Q: What surface of the target does this binder cover?

A: The target is a DUF5615 family PIN-like protein from Halorutilus salinus. The binder, a nanobody, lies mainly across two helical stretches and the short strand between them, where charged and polar side chains surround a small hydrophobic patch. Every structure and outcome here comes from prediction, and nothing is measured.

Q: The target sequence is: MGFVADEHVPSAVINALRSKGYNVLHAPEVYAQGDDDPELLQNCAKDGRVLLTNDRDFVRLADEKEHSGVIIYTDQKRPPREVLRAVIRIDDAYSGNLKNRTVWLGGWV

The starting nanobody, numbered sequentially rather than by an antibody scheme, is: QVQLQESGGGLVQAGGSLRLSCAASGSVFSIVAAGWYRQAPGKQRELVAHSASGRAPEYADSVKGRFTISRDNAKNTVYLQMNSLKPEDTAVYYCNAVIRDYYGRYNDYWGQGTQVTVSS

Co-folded model of the target and the binder:
Amino acid sequence: MGFVADEHVPSAVINALRSKGYNVLHAPEVYAQGDDDPELLQNCAKDGRVLLTNDRDFVRLADEKEHSGVIIYTDQKRPPREVLRAVIRIDDAYSGNLKNRTVWLGGWV
Amino acid sequence: QVQLQESGGGLVQAGGSLRLSCAASGSVFSIVAAGWYRQAPGKQRELVAHSASGRAPEYADSVKGRFTISRDNAKNTVYLQMNSLKPEDTAVYYCNAVIRDYYGRYNDYWGQGTQVTVSS
Repeated sequence: MGFVADEHVPSAVINALRSKGYNVLHAPEVYAQGDDDPELLQNCAKDGRVLLTNDRDFVRLADEKEHSGVIIYTDQKRPPREVLRAVIRIDDAYSGNLKNRTVWLGGWV
Repeated sequence: QVQLQESGGGLVQAGGSLRLSCAASGSVFSIVAAGWYRQAPGKQRELVAHSASGRAPEYADSVKGRFTISRDNAKNTVYLQMNSLKPEDTAVYYCNAVIRDYYGRYNDYWGQGTQVTVSS
């Protein structure tokens, strides 16, 4: 399971995922400044990567478009280790495939 | 297809220096971001240093002022200059890089690691 973390995901969460050996792109590192939400979701889908975001706007977009998965995590105060544990549980439960699924991280902590 | 290969590890006395290299080969248009991670026996892998274009480098607190990440874009190589080495720096060091290929696509890659051992 590969990820794109949007601009608001804390670096500590990204580093926790990478330290477990996950493949993670950070959107500001690889996408143009000023890309809007539909463009970000489209880029993630082209790359076959799960979008990790705290932005609820992606729920509606994910219902309208094909994608490789969206994980919504809205509580930015969660310890990075707790976020990582939830991601591992999601990965296990879906056998690494979140195609066209929106998953709320809070239900997996 | 891209491969990362770390080199420059080895045995060094405390207080000494090493320079690690991470050479990227294959379809490499540019290295966009890179980092060094390390894993000591019985511990989880941890971030050591990270560099992305247009941003100041980021360092773990335990290495600030002693380690410097840098890149040579002409050689598609990332470096970690490690000074004032301590026994607690002993670990396998891994390179991670975000690479843009010749088709404009982005992917991230891991190297296989290089051992650094610091003796007292």

What happens in the first step, with A52Q, Y106I and D108N in the binder?

A: A52 in CDR2 rests against target E29. In CDR3, Y106 lies on target V30, while D108 hydrogen-bonds to target N23 and the V24 backbone, touches L25 and forms a salt bridge with R49. In the prediction, the variant comes out far behind the parent, meaning the best design so far. It has no reliable pose, and the three effects cannot be separated.

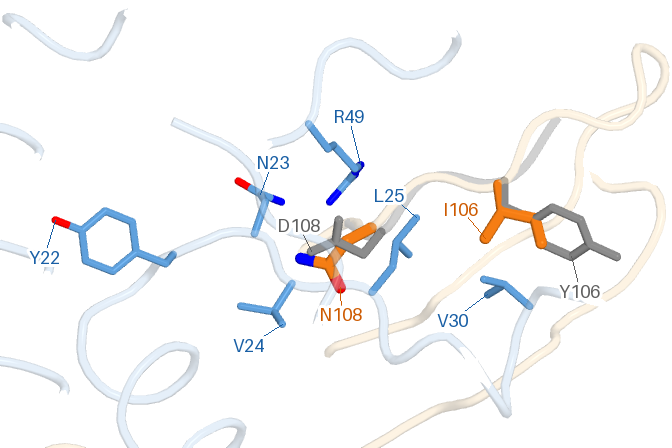
D108N and Y106I are overlaid on the parent's pose, with old side chains gray, new ones orange, and target residues including N23, V30 and R49 blue. Dashes in these pictures mark polar contacts in a single prediction; the text goes by what most predictions agree on, which may be fewer bonds.

Q: What about A33P with Y106F?

A: A33 in CDR1 grazes target E29, and Y106 contacts target V30. The pair is predicted to be strongly deleterious, with no dependable placement. Proline may distort the CDR1 backbone, though the lost tyrosine hydroxyl could also matter.

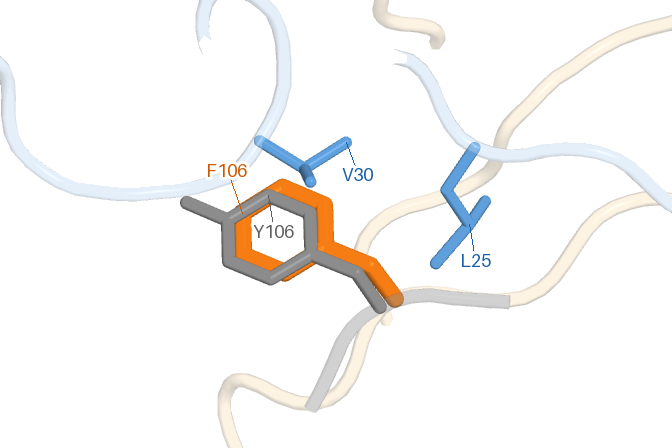
Y106F is shown beside target L25 and V30.

Q: How do A33L, V98T and N107G fare?

A: A33 sits at the edge of target E29. In CDR3, V98 presses on target L25, and N107 brushes target L25 and R49. This step falls far behind in the prediction and yields no trustworthy complex. A polar threonine against leucine is one possible cause.

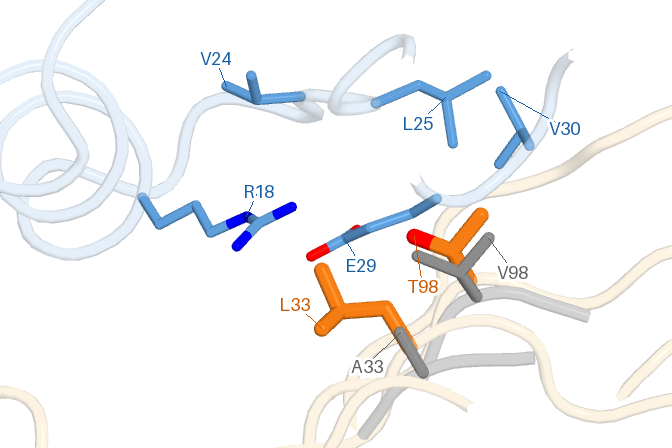
V98T and A33L are laid onto the parent's pose near target L25 and E29.

Q: And V32H, N96W and V98S?

A: V32 in CDR1 leans on target E29, N96 in CDR3 just reaches target R18, and V98 covers target L25. The set is predicted to be highly deleterious. With the pose uncertain, crowding by the larger rings and loss of hydrophobic contact are only guesses.

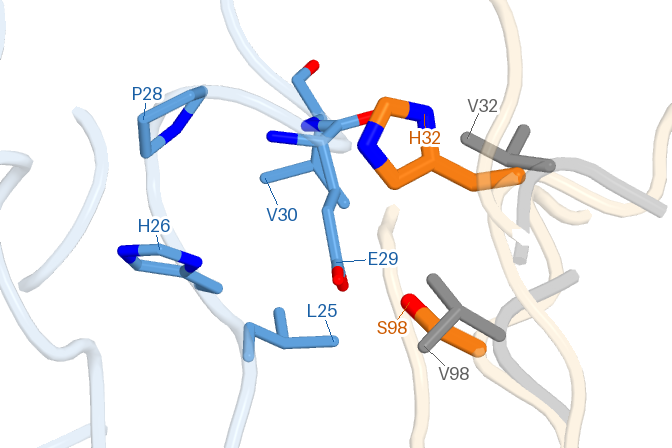
V32H and V98S are superimposed on the parent's pose near target L25, P28 and E29.

Q: What does Y106R do together with N107G?

A: Y106 meets target V30, and N107 skims target L25 and R49. The prediction puts this variant far behind, without a settled pose. Arginine may suit the hydrophobic patch poorly, or glycine may loosen the loop.

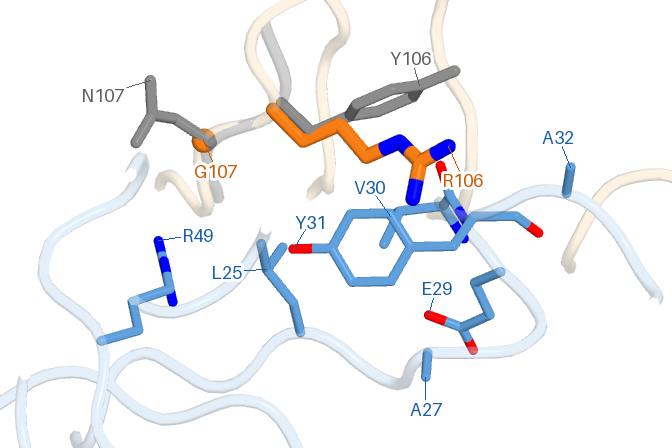
Y106R and N107G are placed on the parent's pose near target L25, V30 and R49.

Q: What about Y106P alone?

A: The tyrosine's one steady partner is target V30. Proline comes out ahead in the prediction, and this design becomes the parent. P106 nestles against target L25, V30 and D47. Nearby, binder R100 gains a hydrogen bond to the target V30 backbone, and binder R105 a salt bridge to target D47. The compact ring probably fits the patch while restricting CDR3 to a shape that positions its neighbors.

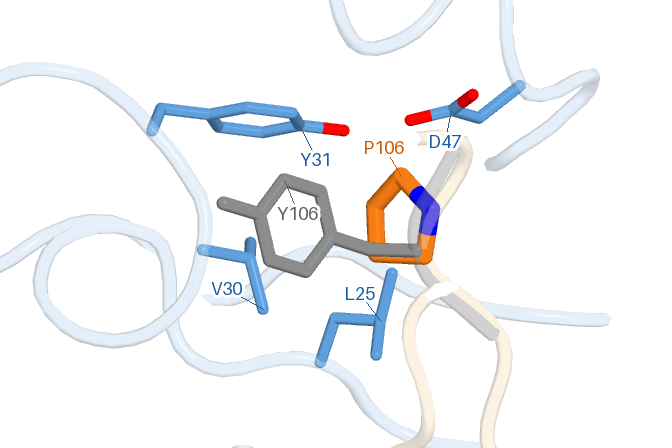
Y106P is shown with target L25, V30, Y31 and D47.

Q: How do R105S, P106G and D108E compare?

A: R105 pairs with target D47 and hydrogen-bonds to the target K46 backbone. P106 covers the hydrophobic patch, and D108 links the target strand to R49. Replacing all three is predicted to be severely deleterious, and no credible pose emerges. Several CDR3 contacts are disturbed at once, so the cause stays open.

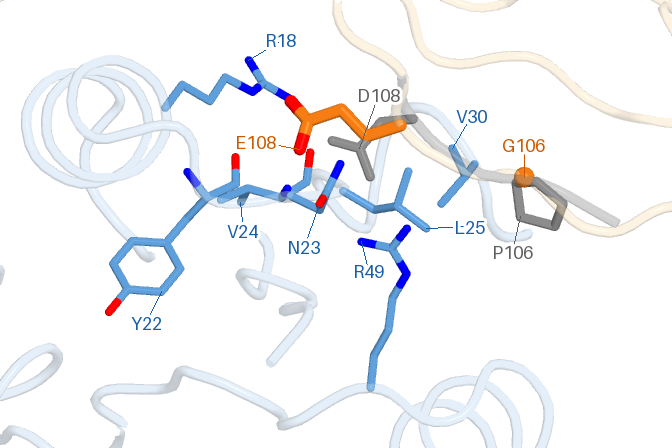
D108E and P106G are overlaid on the parent's pose near target N23, L25, V30 and R49.

Q: What comes of A33S, Y103S and P106Y?

A: A33 hardly meets target E29, Y103 in CDR3 has no lasting contact, and P106 touches target L25, V30 and D47. The variant comes out behind in the prediction. S33 hydrogen-bonds to target E29, but Y106 reaches only V30, and binder A52 loses its packing and R100 its hydrogen bond. Undoing the proline is the likeliest cause.

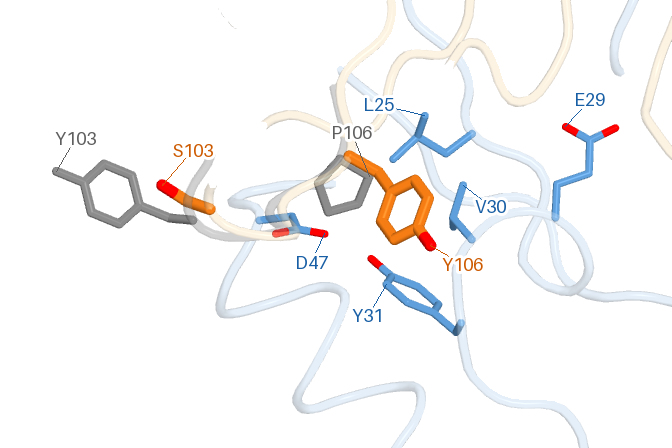
P106Y and Y103S are shown with target L25, V30 and D47.

Q: And R105L by itself?

A: The arginine engages target D47 and the K46 backbone. Leucine is predicted to be strongly deleterious. It makes no steady contact with the target, presumably because a hydrocarbon side chain offers neither the charge nor the hydrogen-bond donors that this polar edge accepts.

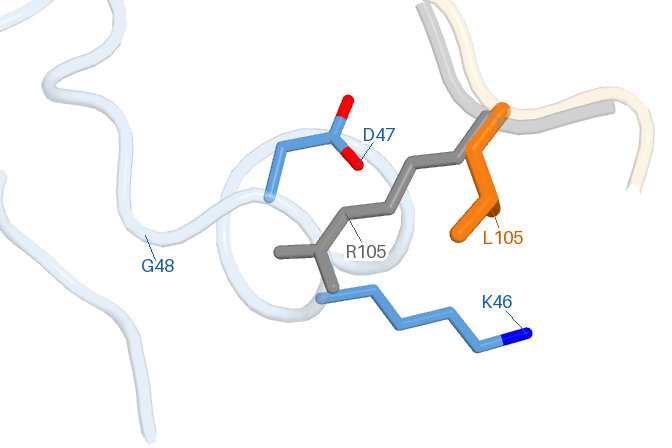
R105L is shown beside target K46, D47 and G48.

Q: What does D108E do alone?

A: D108 contacts target N23, V24, L25 and R49. The replacement is predicted to be neutral, so the parent stays. Glutamate keeps hydrogen bonds to target N23 and V24 but pairs with R18 instead of R49, which may be an even trade. Binder R105 also loses its salt bridge, so that bridge alone may not explain the cost of R105L.

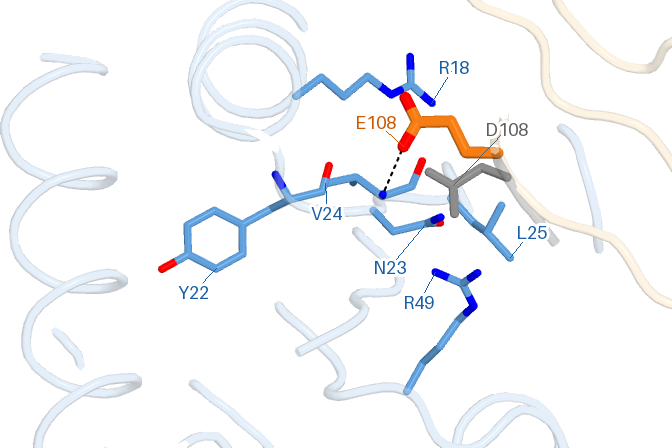
D108E is shown among target R18, N23, V24 and R49.

Q: How about A33T with N107G?

A: A33 lightly touches target E29, and in this parent N107 hydrogen-bonds to target R49. The pair ends up behind in the prediction. T33 settles against target E29, but binder A52 loses that contact, and G107 cannot keep the bond to R49. Binder D108 gains a salt bridge to target R18 while giving up its hydrogen bonds to N23. The lost bonds probably outweigh the gains.

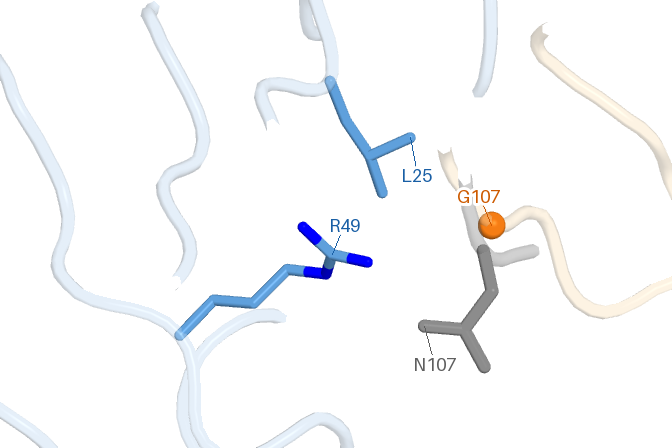
N107G is shown near target L25 and R49.

Q: What follows from H50P, E58L and R105K?

A: In CDR2, H50 grazes target R18 and E29, and E58 grazes target N15. R105 holds target K46 and D47. Together the replacements are predicted to be deleterious. P50 and L58 have no steady contacts, and K105 scarcely reaches target D47. Binder S51 and D108 gain links to target R18, while D108 loses its bridge to R49. Lysine's shorter reach or strain from proline could be responsible.

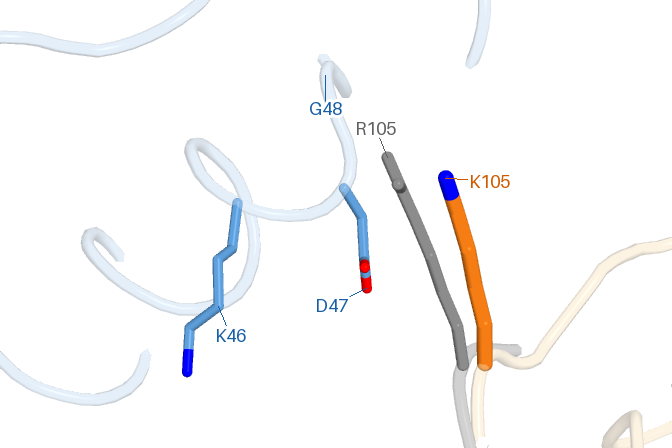
R105K is shown next to target K46, D47 and G48.

Q: What if A33S and P106Y come without the replacement at 103?

A: Again A33 borders target E29, and P106 spans target L25, V30 and D47. This version also comes out behind in the prediction. S33 bonds to target E29, but Y106 touches only V30, and binder A52, R100 and R105 each lose a contact. Serine's hydrogen bond apparently cannot make up for the proline.

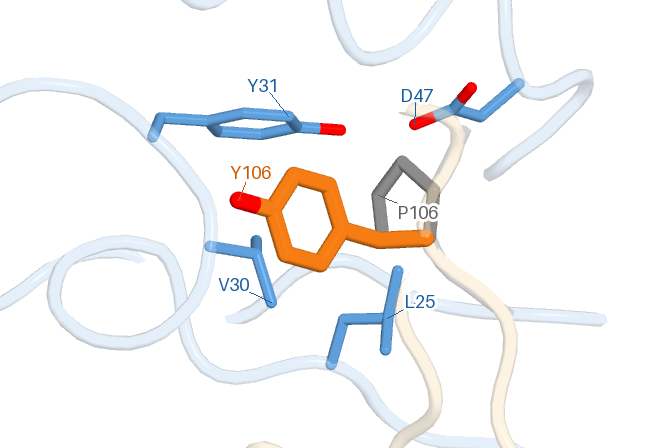
P106Y is shown against target L25, V30, Y31 and D47.

Q: Where do V32T, P106I and D108Y land?

A: V32 rests on target E29, P106 on the hydrophobic patch, and D108 along the target strand. They land far behind in the prediction, with no convincing pose. Losing proline plausibly contributes, and tyrosine may be too bulky at 108, but neither is isolated.

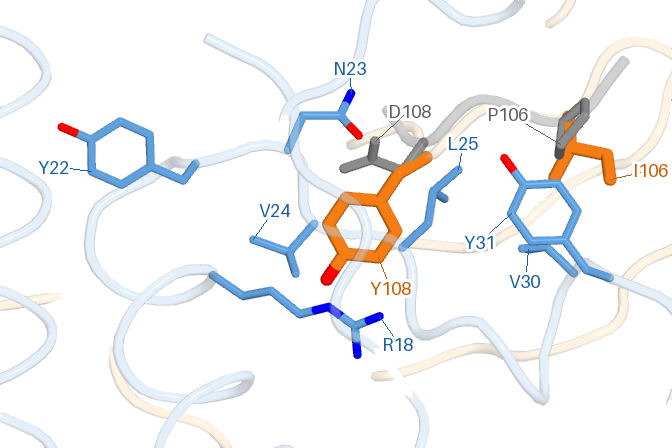
D108Y and P106I are shown with target R18, N23, L25 and V30.

Q: And P106L alone?

A: Proline contacts target L25, V30 and D47. Leucine is predicted to be deleterious. It keeps only V30, binder V32 shifts from target E29 to V30, and binder R105 and N107 lose their links to target D47 and R49. Hydrophobicity alone seems insufficient, which supports a role for proline in shaping the loop.

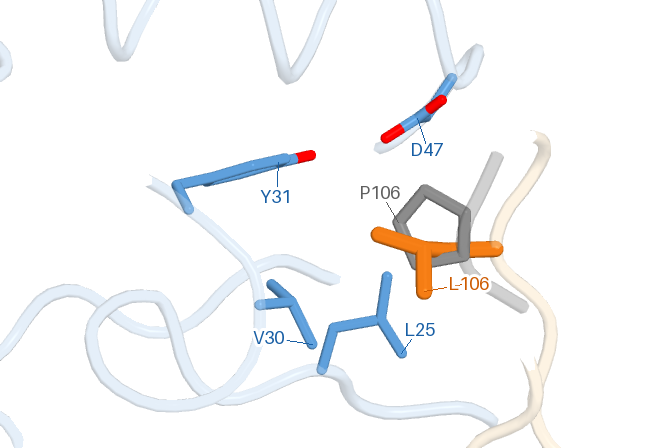
P106L is shown beside target L25, V30, Y31 and D47.

Q: What is the effect of A33G, N96H and R100Y?

A: A33 is only just in reach of target E29, as N96 is of target R18. R100 in CDR3 hydrogen-bonds to the target V30 backbone. This step comes out behind in the prediction. Y100 keeps a bond to that backbone and also leans on target V30, and H96 rests against target R18. G33 has no lasting contact, however, and binder V32 and A52 both come away from target E29. Glycine may loosen that side of the interface, although the step does not isolate it.

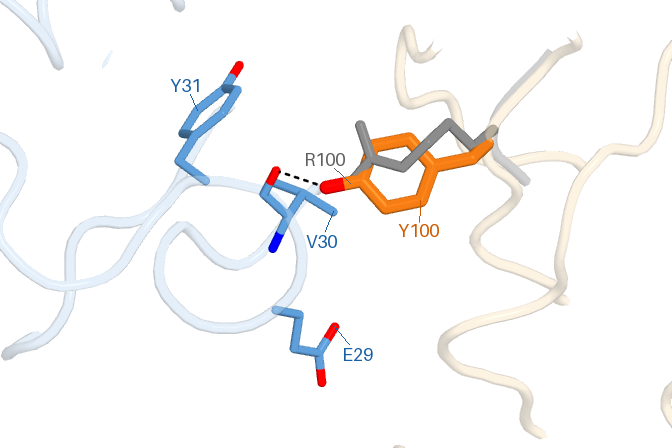
R100Y is shown with target E29, V30 and Y31.

Q: What happens with R55K, N107D and D108L?

A: R55 in CDR2 brushes target H26, N107 hydrogen-bonds to target R49, and D108 engages target N23, V24, L25 and R49. The combination comes out ahead in the prediction, and all three replacements pass into the parent. D107 now bonds to target N23 and forms the salt bridge with R49, while L108 lies against target R18 and N23. K55 has no steady contact. Binder Y37 gains contact with target S19, and binder R105 loses its bridge to D47. The acid's job seems to move one position along, leaving leucine free to pack, though no single replacement can be credited.

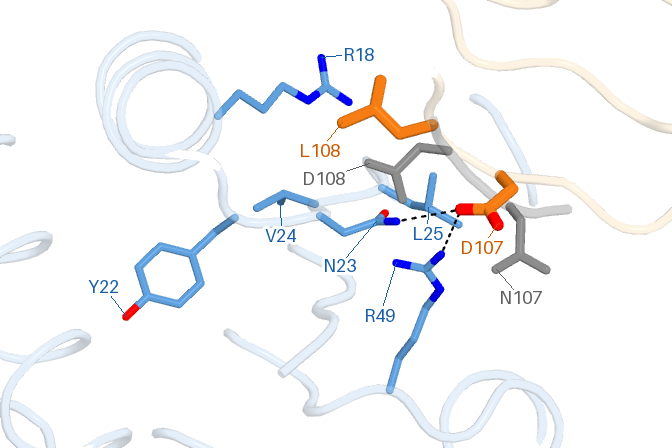
D108L and N107D are shown among target R18, N23, L25 and R49.

Q: How do V32N and N96V fare together?

A: In this parent, V32 only skims target E29, and N96 makes slight contact with target R18. The pair is predicted to be beneficial, and both replacements are carried forward. N32 hydrogen-bonds to the backbone of target E29, and binder A33 now rests against that same residue. V96 has no lasting contact with the target. The new hydrogen bond may draw CDR1 closer, but valine could also help within the nanobody's own fold.

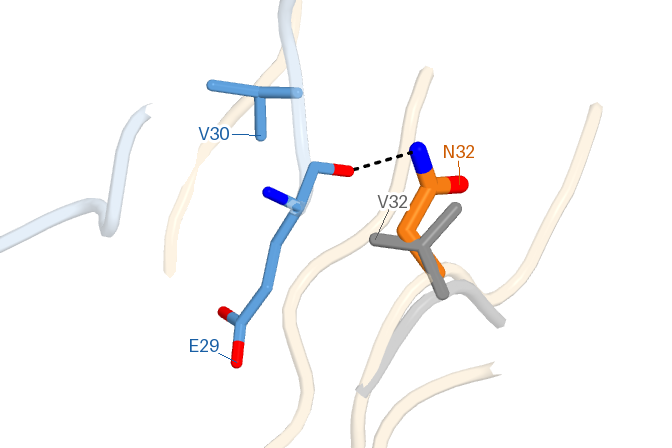
V32N is shown next to target E29 and V30.

Q: And A33L with P106M?

A: A33 lies against target E29, and P106 covers target L25 and V30. The variant comes out far behind in the prediction and cannot be placed reliably, so the parent stays. Leucine may crowd target E29, and methionine lacks the backbone constraint of proline. Either could be the cause.

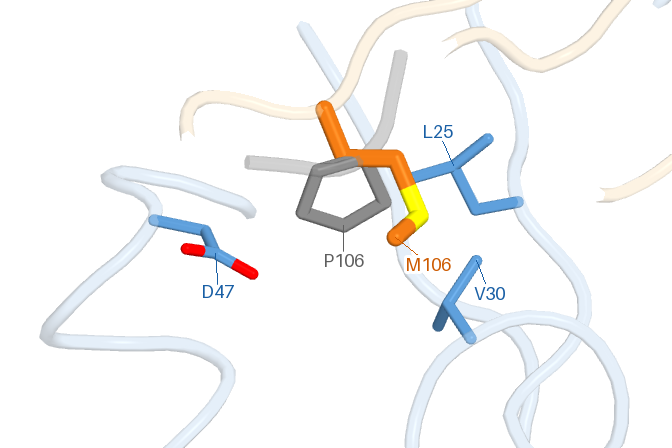
P106M is shown near target L25, V30 and D47.

Q: Which design is best overall?

A: It is the one carrying V32N, R55K, N96V, Y106P, N107D and D108L, which comes out far ahead of the start in the prediction and has a confidently modelled interface. Its sequence is: QVQLQESGGGLVQAGGSLRLSCAASGSVFSINAAGWYRQAPGKQRELVAHSASGKAPEYADSVKGRFTISRDNAKNTVYLQMNSLKPEDTAVYYCVAVIRDYYGRPDLYWGQGTQVTVSS

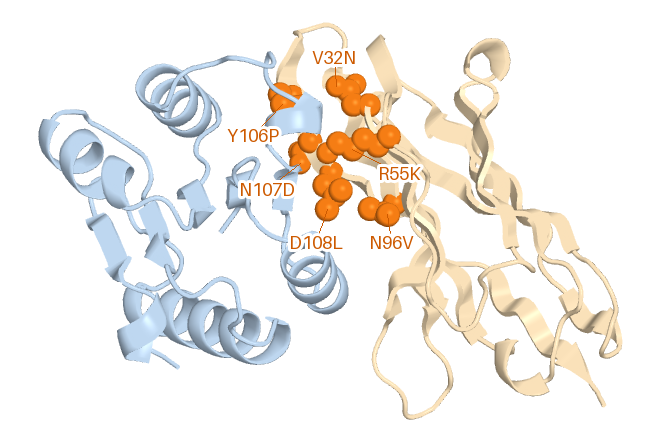
The whole final complex is shown with the target pale blue, the binder pale orange, and the side chains that differ from the start as orange spheres.

Q: What does this target want from a binder?

A: The predictions favor a CDR3 that covers target L25 and V30 with compact nonpolar residues, V98 and especially P106. Around that patch they favor polar partners: arginine at 100 for the target V30 backbone, arginine at 105 near target K46 and D47, even though its salt bridge does not persist, and an acid near target N23 and R49. The best arrangement seen puts that acid at 107, with leucine at 108.

Near target E29, the favored design has a hydrogen-bonding asparagine at 32, histidine at 50 and small alanines at 33 and 52. Binder framework residues Y37, R45, L47 and W110 cover target N15, R18 and S19, though no step varies them.

The clearest things to avoid are leucine at 105 and a larger side chain in place of proline at 106. Designs with glycine at 107, a polar residue at 98, or leucine or proline at 33 also fall behind in the predictions, but always alongside other replacements, so those warnings are less certain.